Engineer: A leucine on a strand of nitrite reductase offers this nanobody both its side chain and its backbone. The enzyme, from Pseudomonadota, is our target.

The target sequence is: MEWLALGSIEEIPALGGRYVDTPQGQIAILRNENDEIFAVSNRCPHRGGPLSEGFVSGKIVFCPLHNWQIDLEKGEAMAPDHGCVKTFPVKIEDQQVWLGLVGVTP

The starting nanobody is: EVQLLESGGGEVQPGGSLRLSCAASGFNFSGWPMHWYRQAPGKQREWVSTIKADGGTDYAESVKGRFTISRDNAKNTLYLQMSSLRAEDTAVYYCARIVGFSPAAGVWGQGTLVTVKP

Predicted complex (target, then binder):
Amino acid sequence: MEWLALGSIEEIPALGGRYVDTPQGQIAILRNENDEIFAVSNRCPHRGGPLSEGFVSGKIVFCPLHNWQIDLEKGEAMAPDHGCVKTFPVKIEDQQVWLGLVGVTP
Amino acid sequence: EVQLLESGGGEVQPGGSLRLSCAASGFNFSGWPMHWYRQAPGKQREWVSTIKADGGTDYAESVKGRFTISRDNAKNTLYLQMSSLRAEDTAVYYCARIVGFSPAAGVWGQGTLVTVKP
Repeated sequence: MEWLALGSIEEIPALGGRYVDTPQGQIAILRNENDEIFAVSNRCPHRGGPLSEGFVSGKIVFCPLHNWQIDLEKGEAMAPDHGCVKTFPVKIEDQQVWLGLVGVTP
Repeated sequence: EVQLLESGGGEVQPGGSLRLSCAASGFNFSGWPMHWYRQAPGKQREWVSTIKADGGTDYAESVKGRFTISRDNAKNTLYLQMSSLRAEDTAVYYCARIVGFSPAAGVWGQGTLVTVKP
């Protein structure tokens, strides 16, 4: 697993997110009200809406197109909806956000 | 060492065409999205186009329909085909590999100058 330095947590809007382009596609980097950071593929499972533009609360992102609730820990749409989104490891060290990618050489 | 080297810049008349190249070395080129940026005199550097590892492309609105980004992974080379050039396209063009939120932290070439004569 390779860890990529993305930048400061302050560059991510609270209750929202940003996206980054990577070898594994476009990844949404999301920040909740407690400064917890989540990384998921930047496509809502329903119709591909950009999750980086969604509202983030707790461990849920709301898809901007149809307000689907996506569980950020499980990478799943919440019942009664269906679908999965790939999750990615993320950590914060010294205010630096790091993204974990498997099988990527920097 | 990751290195990017642009070439193909020059002087053209309005309506003309140029093809820019970016030779890449020191990283797994085929696996990374790649970008073109440009910087006109006295202006901030601006994004022009992106090509993803899977070949998907995106363009700034000001260049859509006129510029085409492409890549040749066998040659580790990124291209920008520019057509219907306008005076406002005059700039130094840069290729970049960007990681994370800030383009400033990415790897950049030295740039190649494109001048569209008034």

Analyst: That is target Leu6, which meets the binder's CDR3 loop. Every structure and binding outcome here is computed, not measured. Numbering runs sequentially along each chain, without an antibody scheme.

Engineer: Would asparagine in place of Gly100 and glutamine in place of Phe101 be a step backward for this binder?

Analyst: Yes, predicted binding worsens sharply. In CDR3, Phe101 lies against target Leu6, Ile12, Val20 and Ile29, while Gly100 grazes the surface. The mutant has no reliable pose. Polar glutamine probably suits that greasy patch poorly, though either mutation could be responsible.

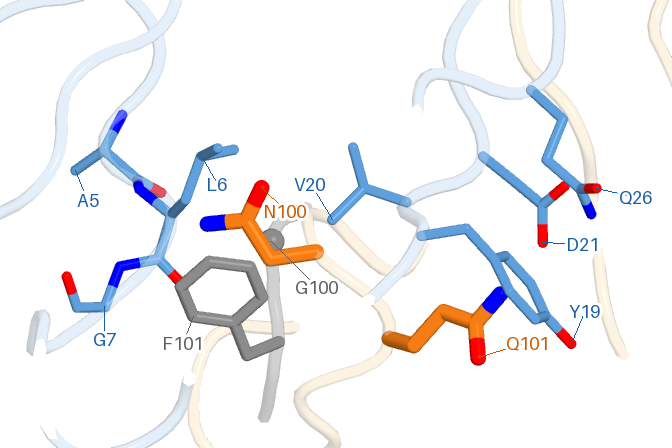
Binder Asn100 and Gln101 are overlaid on the parent pose near target Leu6 and Val20, with old side chains gray, new ones orange and target residues blue. Here and below, any dashes link polar atoms that lie close in one sampled model; the discussion ignores those that don't recur across predictions.

Engineer: What's the outcome of lysine in place of Pro33, leucine in place of Arg97 and tyrosine in place of Phe101?

Analyst: A predicted improvement, making this the parent sequence. In CDR1, Lys33 gives up proline's contacts with target Thr22 and Pro23 but forms a salt bridge with Asp21. Tyr101 keeps most of the ring's packing and adds hydrogen bonds to the backbone of target Gly7 and Ser8. Leu97 loses arginine's faint touch on target Pro106. No mutation can take sole credit.

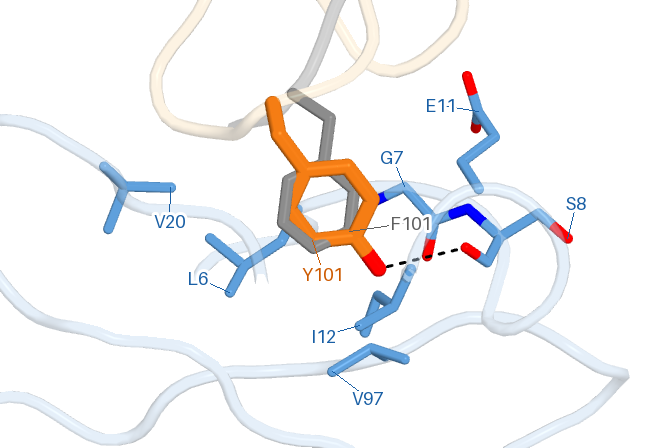
Tyrosine in place of binder Phe101 is shown with target Leu6, Gly7 and Ser8.

Engineer: With glycine in place of Ser102, does binding go down?

Analyst: Yes, it is predicted to fall. Ser102 hydrogen-bonds to target Glu11 and pairs backbones with Leu6. Glycine holds neither, and neighboring Tyr101 loses its bonds to target Leu6 and Gly7, suggesting a looser loop.

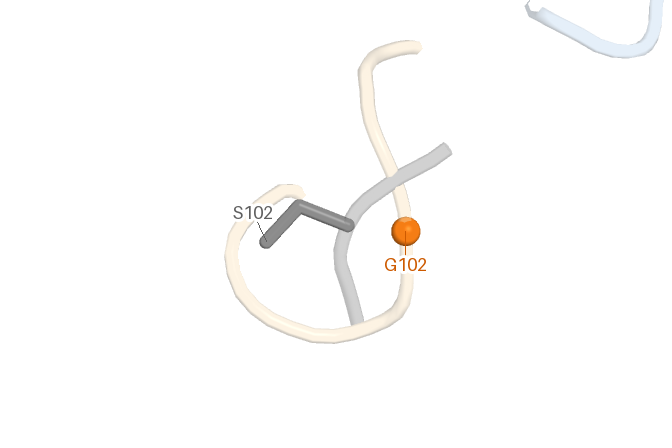
Glycine in place of binder Ser102 is shown with the parent overlaid on the new pose.

Engineer: Would leucine in place of Trp32, asparagine in place of Ser102 and phenylalanine in place of Ala105 be a step backward?

Analyst: Yes, a large predicted one. In the parent sequence, Trp32 covers target Leu4, Thr22, Pro23 and Val104, Ser102 bonds to target Leu6 and Glu11, and Ala105 rests on target Ala5. No dependable pose emerges, so the blame cannot be divided.

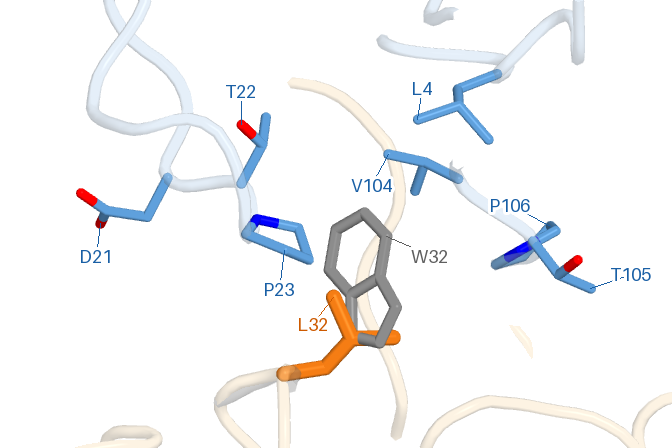
Leucine in place of binder Trp32 is overlaid on the parent pose near target Leu4, Pro23 and Val104.

Engineer: What's the binding outcome of isoleucine in place of Gly100?

Analyst: A large predicted reduction. Glycine skims target Ala5, Leu6 and Val20, and the mutant finds no convincing placement. A branched side chain may lack room, or the loop may need glycine's backbone freedom.

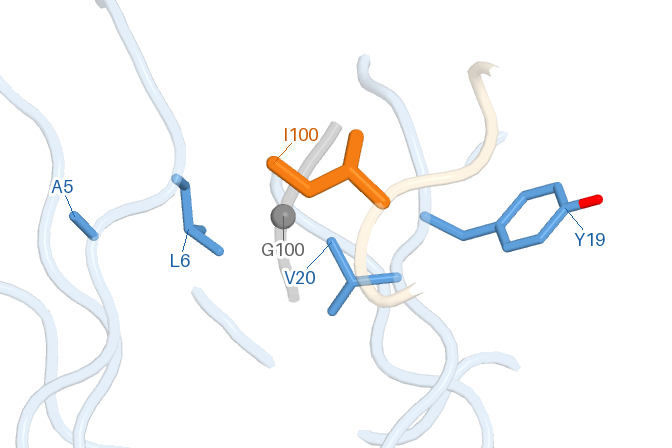
Isoleucine in place of binder Gly100 appears with target Ala5, Leu6 and Val20.

Engineer: With phenylalanine in place of Trp32, isoleucine in place of Lys52 and phenylalanine in place of Tyr101, does binding drop?

Analyst: Yes, steeply, in the prediction. The mutations shrink the ring facing target Pro23 and remove the hydroxyl near target Gly7 and Ser8. Lys52, in CDR2, has no lasting contact to lose. Without a trustworthy pose, the cause stays open.

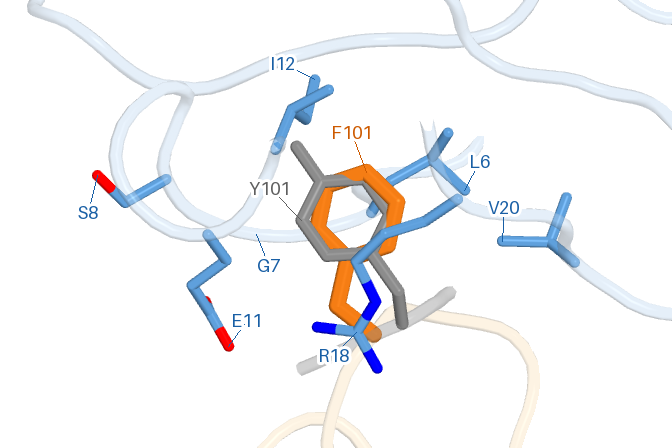
Phenylalanine in place of binder Tyr101 appears with target Gly7, Ser8 and Ile12.

Engineer: Would lysine in place of Gly100 set the binder back?

Analyst: Yes, predicted binding is far worse. Glycine's light touch on the target gives way to no settled pose. Flexible, charged lysine fares like isoleucine, suggesting that the trouble is having a sizeable side chain here.

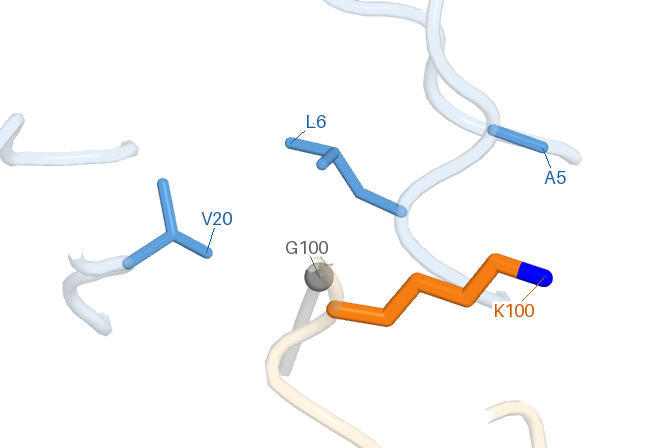
Lysine in place of binder Gly100 appears with target Ala5, Leu6 and Val20.

Engineer: What comes of threonine in place of Tyr101?

Analyst: A large loss in expected binding. Tyrosine spans target Leu6, Ile12, Arg18 and Val20, while the mutant cannot be placed reliably. Threonine has a hydroxyl too, but presumably lacks the ring's reach and packing surface.

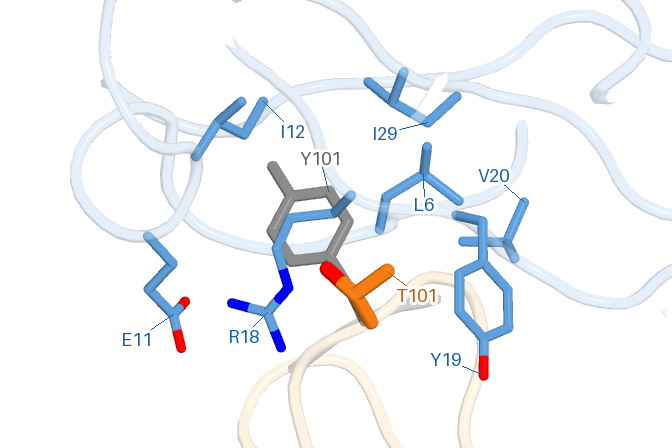
Threonine in place of binder Tyr101 is overlaid on the parent pose near target Leu6, Ile12 and Val20.

Engineer: With glutamate in place of Gly31 and methionine in place of Trp32, does binding go down?

Analyst: Yes, the predicted drop is large. Gly31 brushes target Pro23 and Trp32 lies against it, but the mutant's pose is uncertain. Losing a flat ring or putting charge beside a nonpolar patch could each matter.

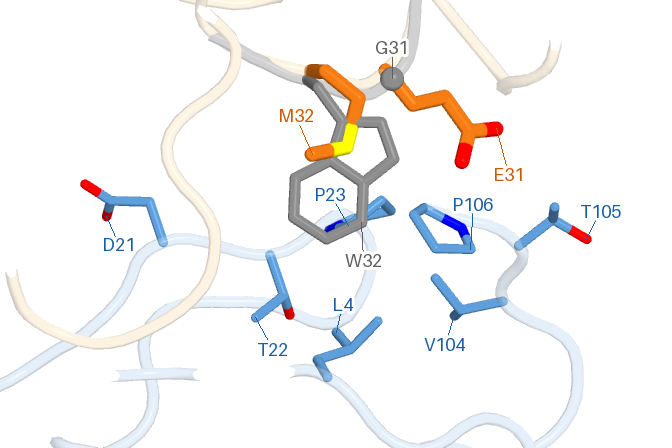
New binder residues Glu31 and Met32 are overlaid on the parent pose near target Pro23 and Val104.

Engineer: Would threonine in place of Asn28 and phenylalanine in place of Tyr101 be a step backward?

Analyst: Yes, modelled binding worsens. Thr28 loses asparagine's backbone bond to target Pro106 and only grazes Thr105. Phe101 still packs, but no longer bonds to target Gly7 and Ser8, and binder Ser102 loses its backbone pairing. Either mutation may contribute.

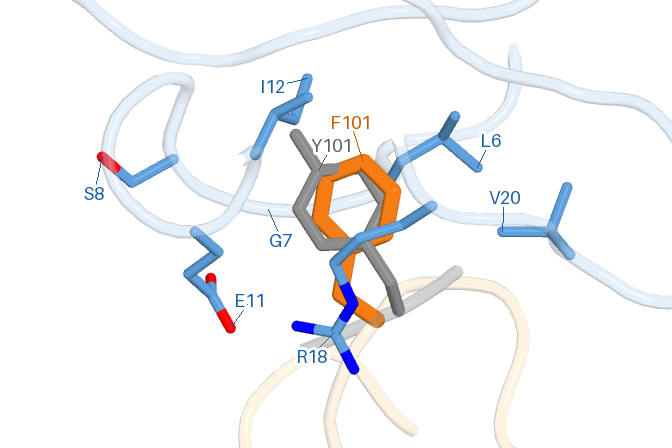
Phenylalanine in place of binder Tyr101 is drawn with target Leu6, Gly7 and Ser8.

Engineer: What's the binding outcome of phenylalanine in place of Trp32 alone?

Analyst: A predicted improvement, and it enters the parent sequence. The smaller ring keeps target Leu4, Pro23 and Val104 while releasing Thr22. Binder Asn28 gains a backbone bond to target Val104 and binder Val99 reaches target Leu4, though binder Phe27 and Lys33 lose some packing. CDR1 may settle better, so the earlier failure containing Phe32 apparently involves its companion mutations.

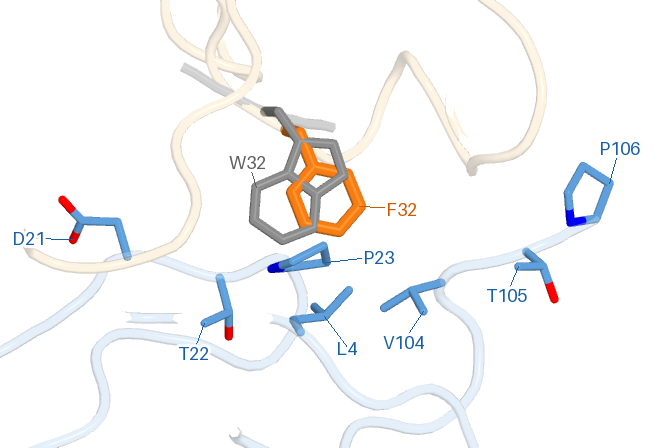
Phenylalanine in place of binder Trp32 appears with target Leu4, Pro23 and Val104.

Engineer: With leucine in place of both Asn28 and Gly31, does binding go down?

Analyst: No, predicted binding goes up instead, and both join the parent sequence. Leu28 keeps the backbone bond to target Val104 and extends its packing to Thr105 and Pro106. Leu31 rests against target Pro23, which glycine hardly reaches. Both plausibly bury more nonpolar surface, though their shares are unknown.

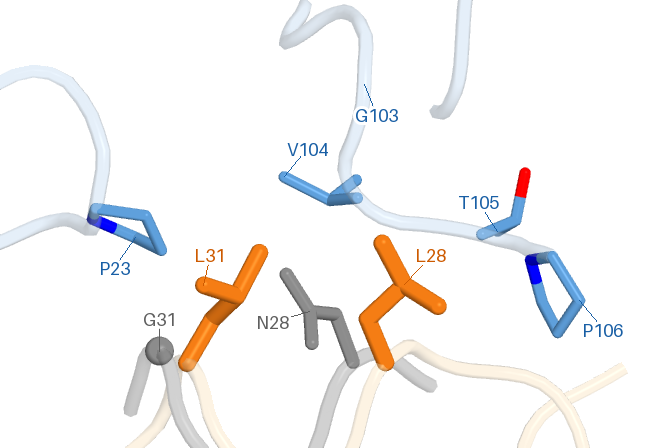
Leucines in place of binder Asn28 and Gly31 appear with target Pro23, Val104 and Pro106.

Engineer: Would valine in place of Leu28 and isoleucine in place of Tyr101 be a setback?

Analyst: Yes, a severe one by prediction. No credible pose remains. Valine shortens the side chain lying along target Val104 to Pro106, and isoleucine offers neither a ring for target Leu6 nor a hydroxyl for Gly7 and Ser8. Hydrophobicity alone seems insufficient.

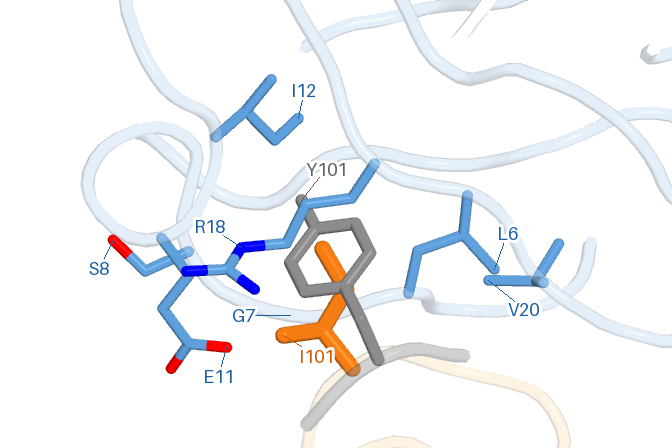
Isoleucine in place of binder Tyr101 appears with target Leu6, Ile12 and Val20.

Engineer: What results from proline in place of Leu28 and serine in place of Ala105?

Analyst: A large predicted reduction. Pro28 touches only target Val104 and loses the backbone bond, plausibly because proline has no amide hydrogen. Ser105 gains a hydrogen bond to target Gln96 but leaves Leu6. The two effects are not separated.

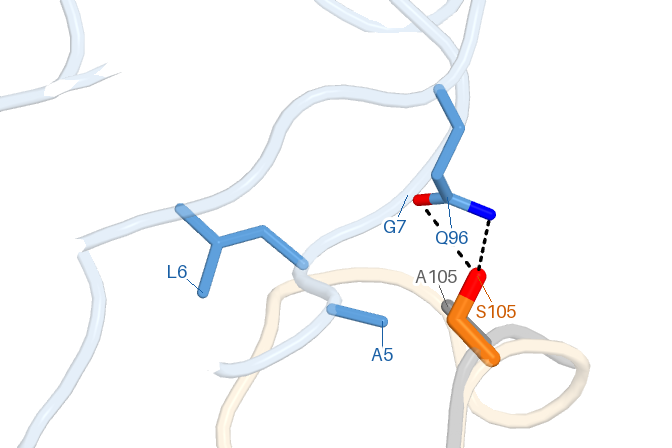
Serine in place of binder Ala105 appears with target Ala5, Leu6 and Gln96.

Engineer: With only phenylalanine in place of Tyr101, does binding fall?

Analyst: Yes, computed binding falls. The ring keeps most of its packing, but the hydrogen bonds to target Gly7 and Ser8 vanish, as does contact with Val20. Binder Ala105 also slips off target Leu6. This design isolates the value of the hydroxyl.

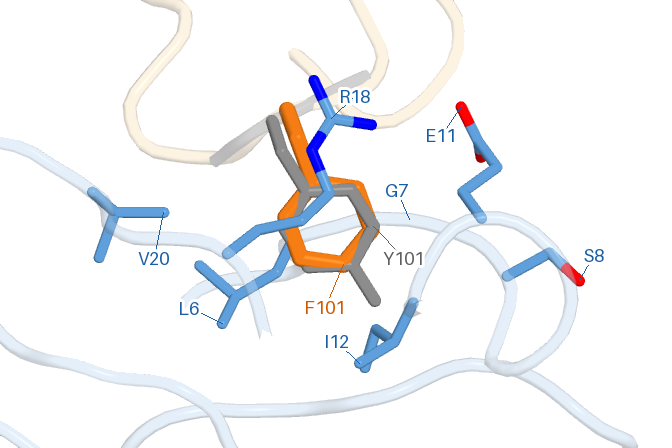
Phenylalanine in place of binder Tyr101 is shown with target Gly7, Ser8 and Val20.

Engineer: Would asparagine in place of Gly26 and leucine in place of Ala105 be a step backward?

Analyst: Yes, predicted binding worsens greatly. Asn26, like glycine, only brushes target Pro106. Leu105 trades target Leu6 for Gly7, and binder Leu28 loses its hold on target Val104, despite new packing by binder Phe27 and Lys33. Added bulk at either position may shift the binder.

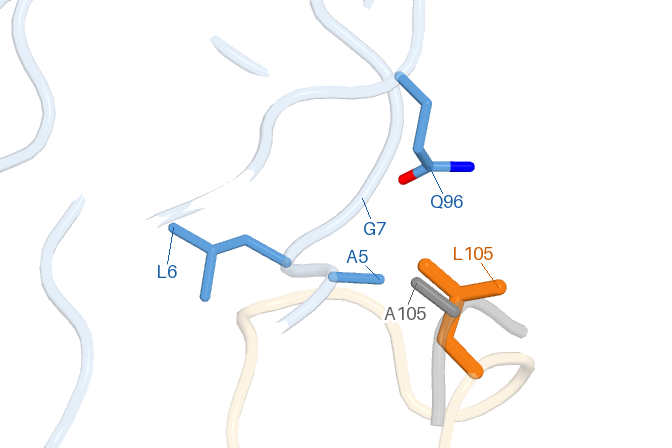
Leucine in place of binder Ala105 appears with target Ala5, Leu6 and Gly7.

Engineer: What's the outcome of arginine in place of Tyr101 and asparagine in place of Ser102?

Analyst: A large reduction in predicted binding. Both original residues pair with the backbone of target Leu6, and the mutant has no reliable pose. Arginine may sit poorly near target Ile12 and Arg18, while asparagine may disturb the bond to target Glu11.

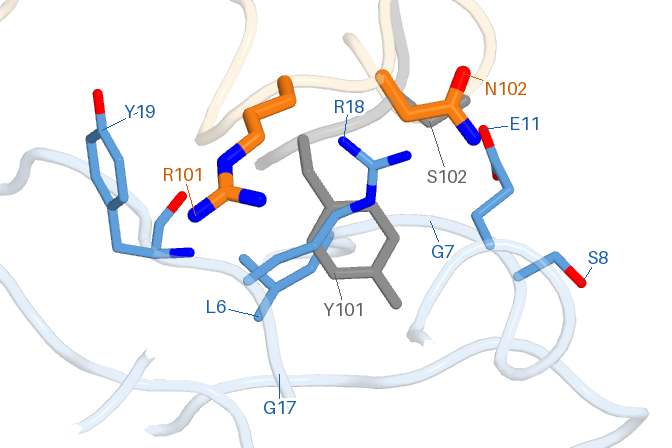
New binder residues Arg101 and Asn102 are overlaid on the parent pose near target Leu6, Glu11 and Arg18.

Engineer: Which design comes out best?

Analyst: The one carrying Leu28, Leu31, Phe32, Lys33, Leu97 and Tyr101. It is predicted to bind far better than the start, with a confidently modelled interface.

Its sequence is: EVQLLESGGGEVQPGGSLRLSCAASGFLFSLFKMHWYRQAPGKQREWVSTIKADGGTDYAESVKGRFTISRDNAKNTLYLQMSSLRAEDTAVYYCALIVGYSPAAGVWGQGTLVTVKP

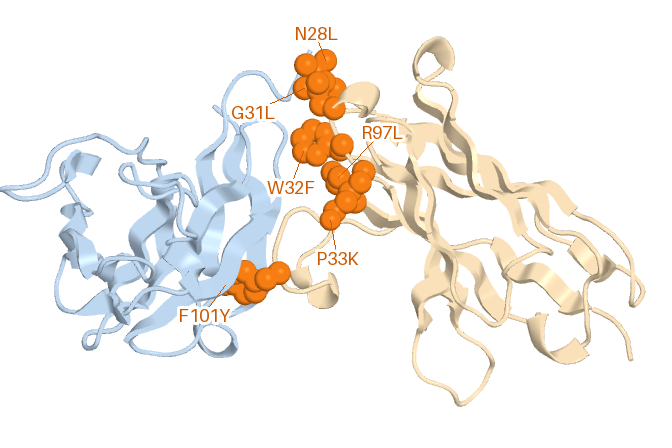
The whole final complex shows the target in pale blue and the binder in pale orange, with side chains that differ from the start as orange spheres.

Engineer: What does this target want from a binder?

Analyst: The predictions favor a CDR3 that pairs backbones with target Leu6. Binder Tyr101 supplies a ring for target Leu6, Ile12 and Val20 and a hydroxyl for Gly7 and Ser8, while binder Ser102 bonds to target Glu11. Around them, the binder does best with glycine at 100 and probably a small alanine at 105.

In CDR1, they favor leucines at 28 and 31 and phenylalanine at 32, covering target Pro23 and Val104 to Pro106. Binder Lys33 and Leu97 have no steady final contacts, so their value is uncertain. The predictions argue against bulk at binder position 100, nonaromatic residues at 101, glycine at 102 and, more tentatively, proline at 28.